Mutating a nanobody against Deinococcus ribonuclease VapC

The target is the ribonuclease VapC from Deinococcus, possibly one domain of the full protein. Its site centres on a helix carrying E61, L64, A65, Y68, D69, S71 and A72, continuing through loop residues Q73 and M74 into a strand at A75 and V76.

Target sequence: MSFSAVPLQYLLDTNICIFIIKNKPQTVRARFETLRPGEVGISAVTEAELLHGAYKSERVEHNLAAYYDFSAQMAVIAFDPQVTDAYGRIRAELERAGKPIGPLDFQIAATAVACGLTLVTNNVSEFERVPGLSVEDWTRANPS

Starting nanobody: EVQLVESGGGLVQAGGSLRLSCVASGITGPLEVVAWYRQPPGNERDWVATIVGDRAYFADSVKGRFTVSRDNAKNTLYLQMNSLEPEDTATYYCWDRDRLIWGQGTLVTVSS

All structures and binding outcomes here come from computation, not measurement. Residues are numbered sequentially along each chain, without an antibody numbering scheme. Every mutation is in the binder, and each step is made on and compared with the reference, the best design so far.

Step 1. W95N replaces a CDR3 tryptophan that lies against target A72 and Q73. After this mutation, the binder is predicted to bind more loosely, and W95 stays. No reliable pose emerges; asparagine is probably too small to cover the same surface.

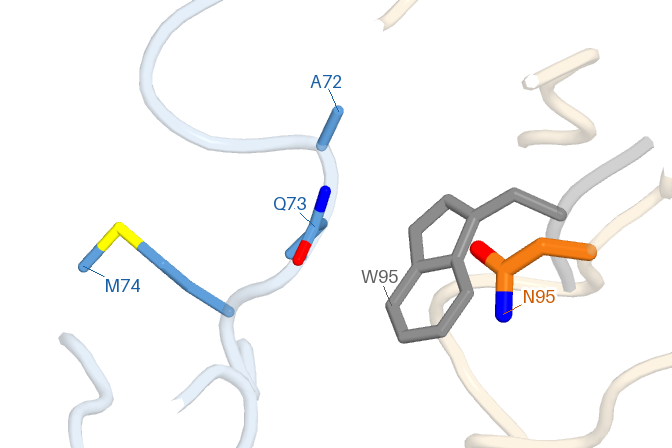
W95N near target A72, Q73 and M74, with the old side chain gray, the new one orange and target residues blue. Each close-up shows one of several predicted models, with close polar atoms joined by dashes; a bond that most other predictions lack is treated as absent in the text.

Step 2. E32K in CDR1, with D98E and R99H in CDR3, changes three residues that have no steady hold on the target. Predicted affinity stays about the same, and the reference is unchanged. The new side chains also make no lasting contact, which may explain the indifference.

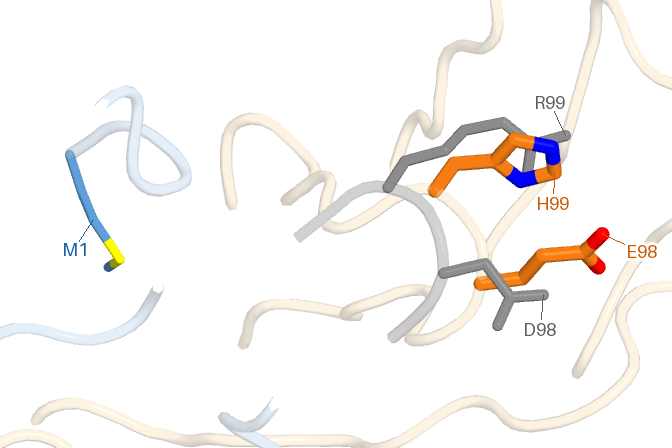
R99H and D98E with target M1.

Step 3. V52P changes a CDR2 valine resting on target Y68, and D98E again changes a residue without steady contact. Given this pair, the model would expect improved binding, and both join the reference. P52 still meets Y68, while E98 remains free. Binder T50 gains a hydrogen bond to the Y68 backbone, and binder Y57 and R97 reach target A65 and A72, respectively. Proline may steady CDR2, though this step does not separate the mutations.

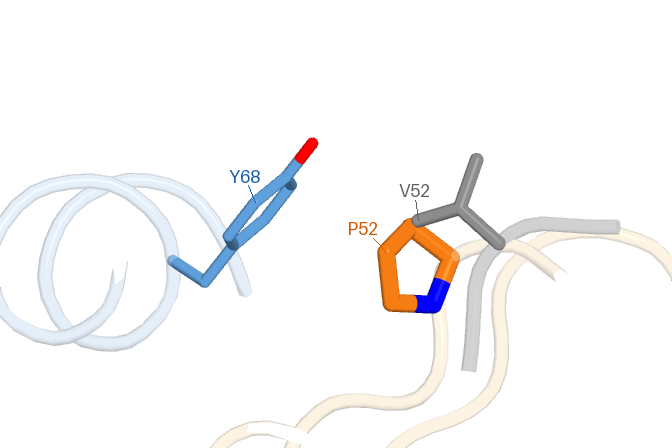
V52P beside target Y68.

Step 4. T50W and P52I replace two CDR2 residues touching target Y68, the threonine also bonding to its backbone. They leave a much weaker predicted binder and are dropped. The complex has no dependable pose. Added bulk and the loss of the threonine hydroxyl are both plausible causes.

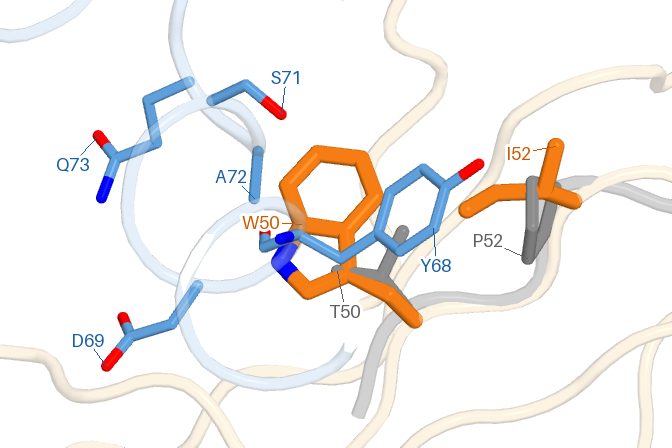
T50W and P52I, overlaid on the reference pose, near target Y68, D69 and A72.

Step 5. P52K, R55A and L100E alter the proline on target Y68, a CDR2 arginine salt-bridged to target E61, and a CDR3 leucine against target A75. After these mutations, the binder is expected to bind far more loosely, so none is kept. Its placement becomes uncertain. Alanine cannot form the salt bridge, and two nonpolar contacts become charged; any of these could matter.

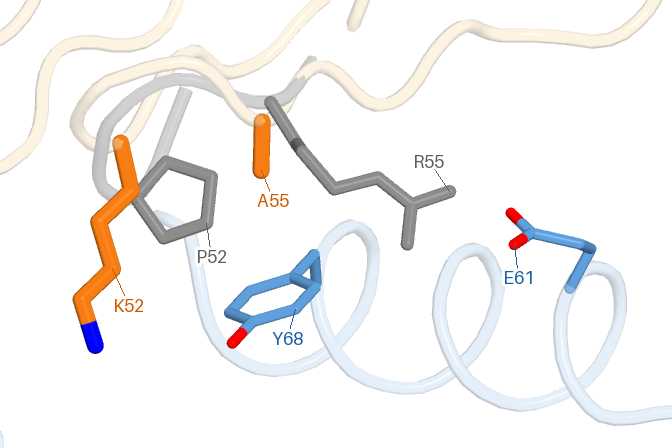
P52K and R55A, overlaid on the reference pose, with target E61 and Y68.

Step 6. R97L replaces a CDR3 arginine that pairs with target E47 and touches target A72 and V76. Predicted affinity goes down sharply, and R97 stays. No convincing pose is found, suggesting that nonpolar contact alone is insufficient here.

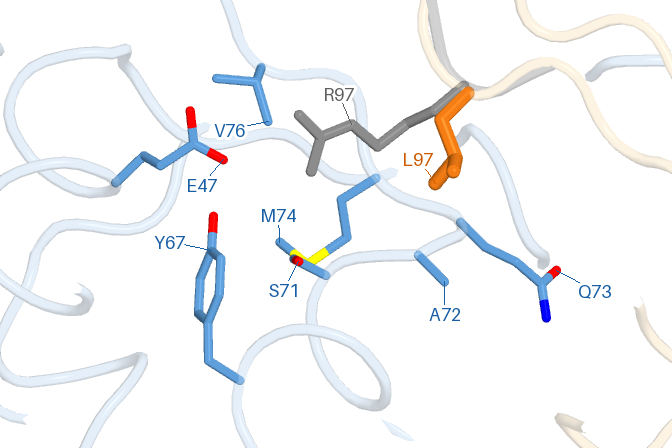
R97L, overlaid on the reference pose, near target E47, A72 and V76.

Step 7. Y57D removes a CDR2 ring lying on target L64, A65 and Y68, R97K shortens the partner of target E47, and L100F enlarges the residue at target A75. Given all three, the model would expect greatly diminished binding, and they are discarded. The pose is unresolved. Aspartate seems ill suited to the largely nonpolar helix patch, but the blame cannot be assigned.

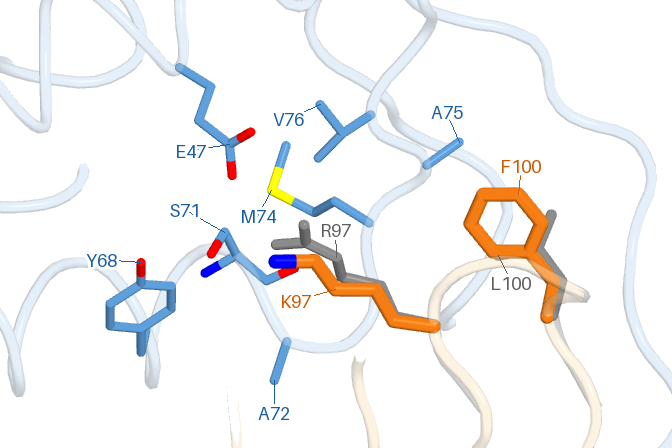
R97K and L100F, overlaid on the reference pose, near target E47, A75 and V76.

Step 8. R97M puts a flexible, uncharged chain in place of the arginine at target E47, A72 and V76. It leaves a much weaker predicted binder and is set aside. As with leucine, no reliable pose forms, perhaps because neither side chain can donate a hydrogen bond.

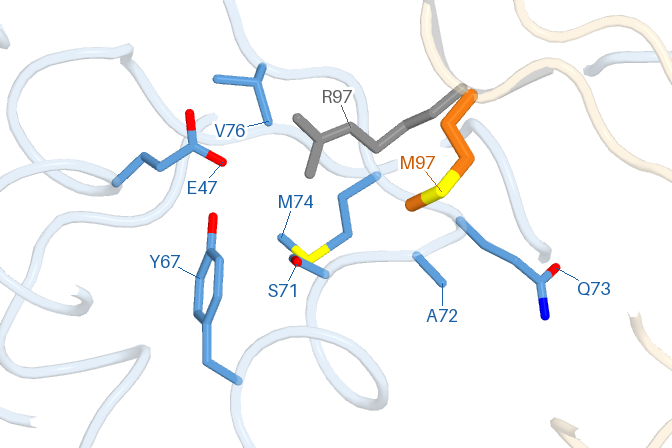
R97M, overlaid on the reference pose, near target E47, A72 and V76.

Step 9. R97Q exchanges the same arginine, with its salt bridge to target E47, for a neutral amide. After R97Q, the binder is predicted to bind tighter, and this variant becomes the reference. Q97 hydrogen-bonds to the backbone of target S71 and M74 and still touches A72. Binder W95 and L100 gain contact with target P37 and G38, respectively, while binder Y57 loses target A65. Position 97 apparently needs hydrogen bonding more than charge.

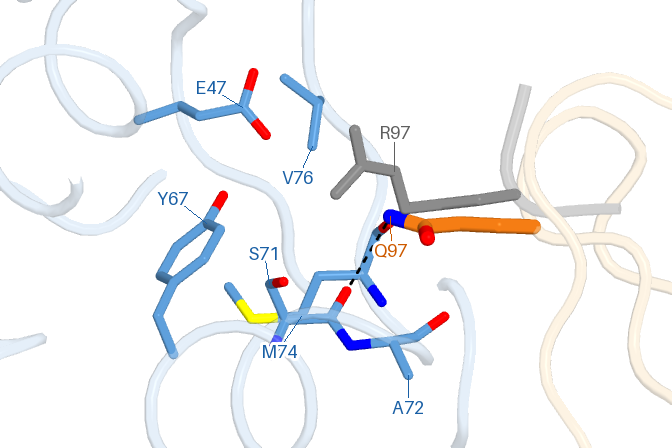
R97Q with target E47, S71, A72 and M74.

Step 10. Y57F removes the hydroxyl from the ring lying on target L64 and Y68. Predicted affinity goes down, so tyrosine is retained. F57 keeps both contacts, and binder R55 even gains a hydrogen bond to target Y55. The contacts do not explain the loss.

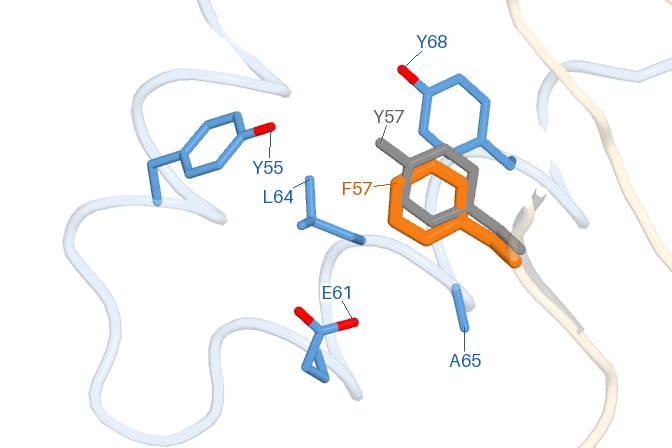
Y57F with target Y55, L64 and Y68.

Step 11. P52V and Y57M change two neighbours of target Y68, the tyrosine also touching L64. W95Q replaces a tryptophan that meets target P37 and Q73 and bonds to the A72 backbone. Given these mutations, the model would expect greatly diminished binding, and the reference stands. No trustworthy pose remains, possibly because two aromatic surfaces disappear together.

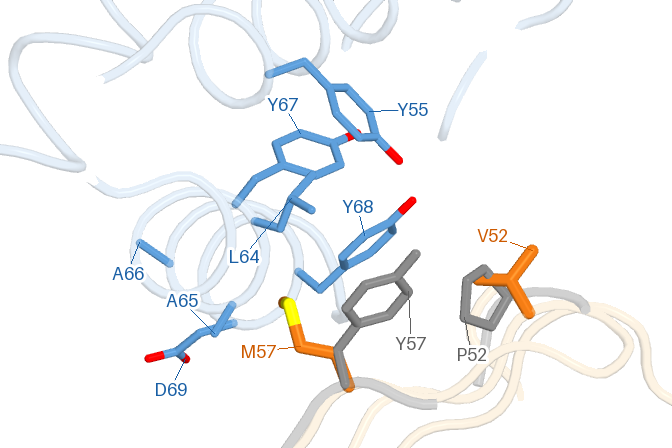
Y57M and P52V, overlaid on the reference pose, near target L64, A65 and Y68.

Step 12. T50V changes the threonine bonded to the backbone of target Y68, and Y57M the ring on target L64 and Y68. The pair leaves a much weaker predicted binder and is not kept. The pose is uncertain. Valine has threonine's shape without its hydroxyl, and methionine lacks a flat ring; either loss could be responsible.

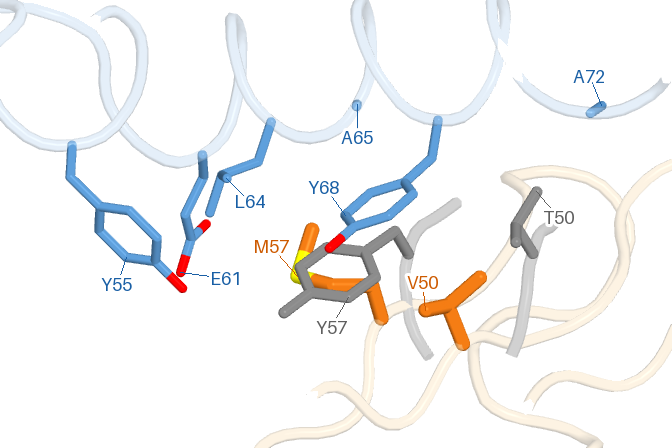
Y57M and T50V near target L64, Y68 and A72.

Step 13. P52A trims the proline on target Y68, while L100F enlarges the leucine against target G38. After both, the binder is predicted to bind far more loosely, and neither is carried forward. With no dependable pose, a looser CDR2 and crowding at position 100 remain only possibilities.

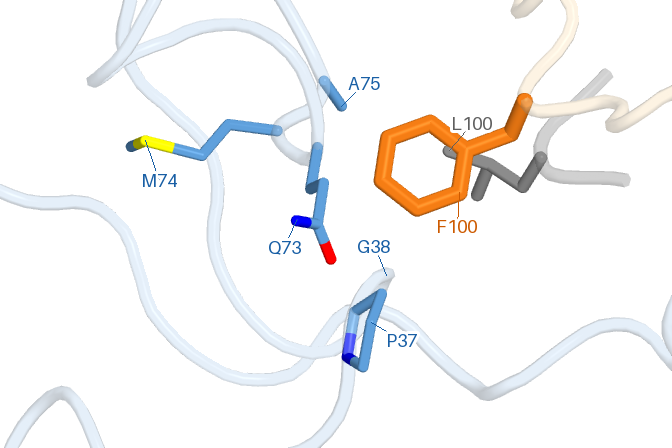
L100F near target P37, G38 and A75.

Step 14. A35V in CDR1 and F58H in CDR2 change residues that only graze target A72 and A65, respectively. Predicted affinity goes down steeply, and both are dropped. V35 presses on A72, H58 makes no steady contact, and the binder shifts. Its framework Y37 loses target A72 and Q73, while its R45 reaches target P37 and Q73 and its W47 reaches A72. The larger valine may displace the binder, although it is not tested alone.

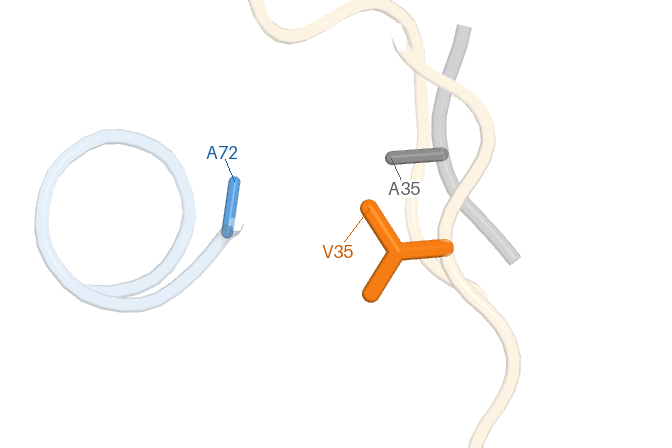
A35V beside target A72.

Step 15. Q97F, L100D and I101T replace three CDR3 residues: the amide bonded to target S71 and M74, the leucine on target G38, and an isoleucine on target F3. Given this set, the model would expect greatly diminished binding, and the reference holds. No credible pose appears. Phenylalanine cannot make the amide's bonds, consistent with the other nonpolar replacements at 97, but its partners may contribute.

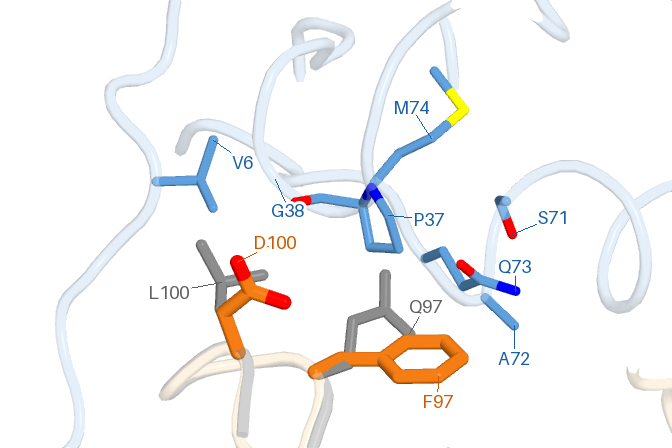
Q97F and L100D, overlaid on the reference pose, near target G38, S71 and M74.

Step 16. A56G changes a CDR2 residue with no steady contact, while L100Q and I101S replace those touching target G38 and F3. Together they leave a stronger predicted binder, which becomes the reference. Q100 hydrogen-bonds to the backbone of target Q73, G56 and S101 make no lasting contact, and binder W95 loses target P37. The new bond may outweigh the lost packing, but no mutation is isolated.

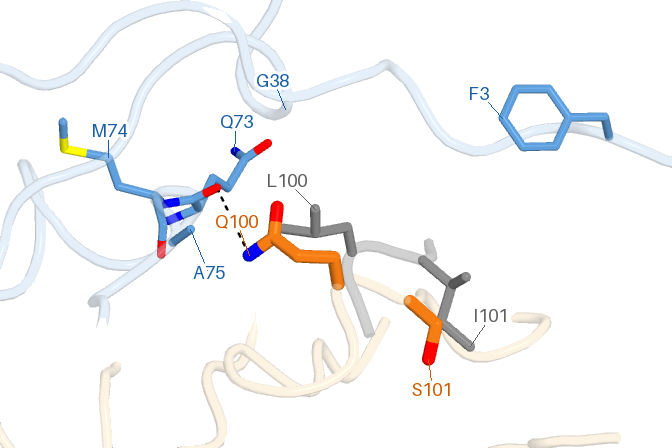
L100Q and I101S with target F3, G38 and Q73.

Step 17. T50L, R55N and Q100V replace the residues bonded to the target's Y68 backbone, E61 side chain and Q73 backbone, respectively. After these mutations, the binder is expected to bind far more loosely, so they are discarded. The pose is unresolved, plausibly because three polar anchors go at once.

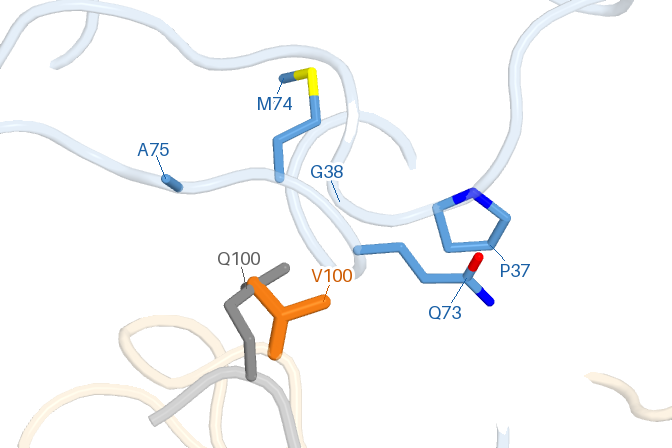
Q100V near target G38, Q73 and M74.

Step 18. P52V restores the starting valine in place of the proline on target Y68. Predicted affinity goes down sharply, and proline stays. V52 still touches Y68, but the hydrogen bonds from binder T50 to the Y68 backbone and from binder Y37 to target Q73 vanish. This single change suggests that proline helps position the wider interface.

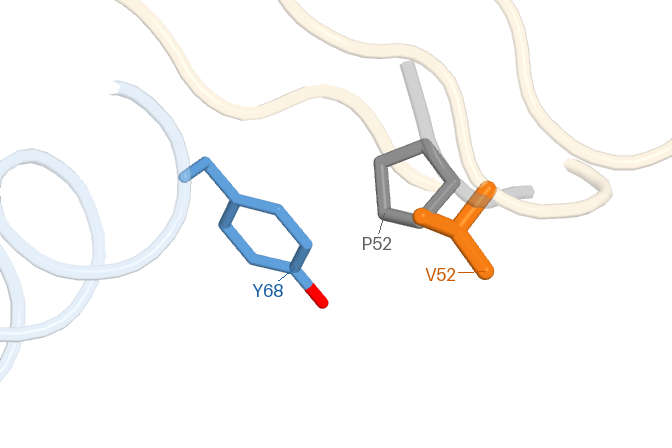
P52V beside target Y68.

The best design is that of step 16, carrying V52P, A56G, R97Q, D98E, L100Q and I101S. It has a confidently modelled interface and is predicted to bind far better than the starting nanobody.

Final sequence: EVQLVESGGGLVQAGGSLRLSCVASGITGPLEVVAWYRQPPGNERDWVATIPGDRGYFADSVKGRFTVSRDNAKNTLYLQMNSLEPEDTATYYCWDQERQSWGQGTLVTVSS

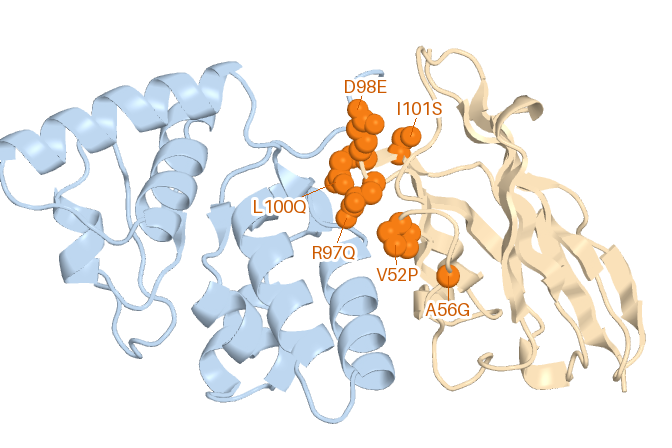
The final complex, with the target pale blue, the binder pale orange and side chains that differ from the start as orange spheres.

The predictions favor a binder that surrounds target Y68. Proline at 52 and tyrosine at 57 have the clearest support, each tested by a single mutation. Binder T50 adds a backbone hydrogen bond and R55 a salt bridge to target E61, though both are changed only alongside other residues. Framework W47 covers target A65, Y68 and D69, and framework Y37 and W102 meet target Q73; these three are never varied.

Along target S71 to M74, the predictions favor side chains that bond to exposed backbone: tryptophan at 95, glutamine at 97 and, less certainly, glutamine at 100. The salt bridge to target E47 appears dispensable when glutamine replaces it. The predictions disfavor nonpolar residues at 97, asparagine at 95, valine at 52 and phenylalanine at 57, and suggest caution with extra bulk at 35 or loss of the hydroxyl at 50.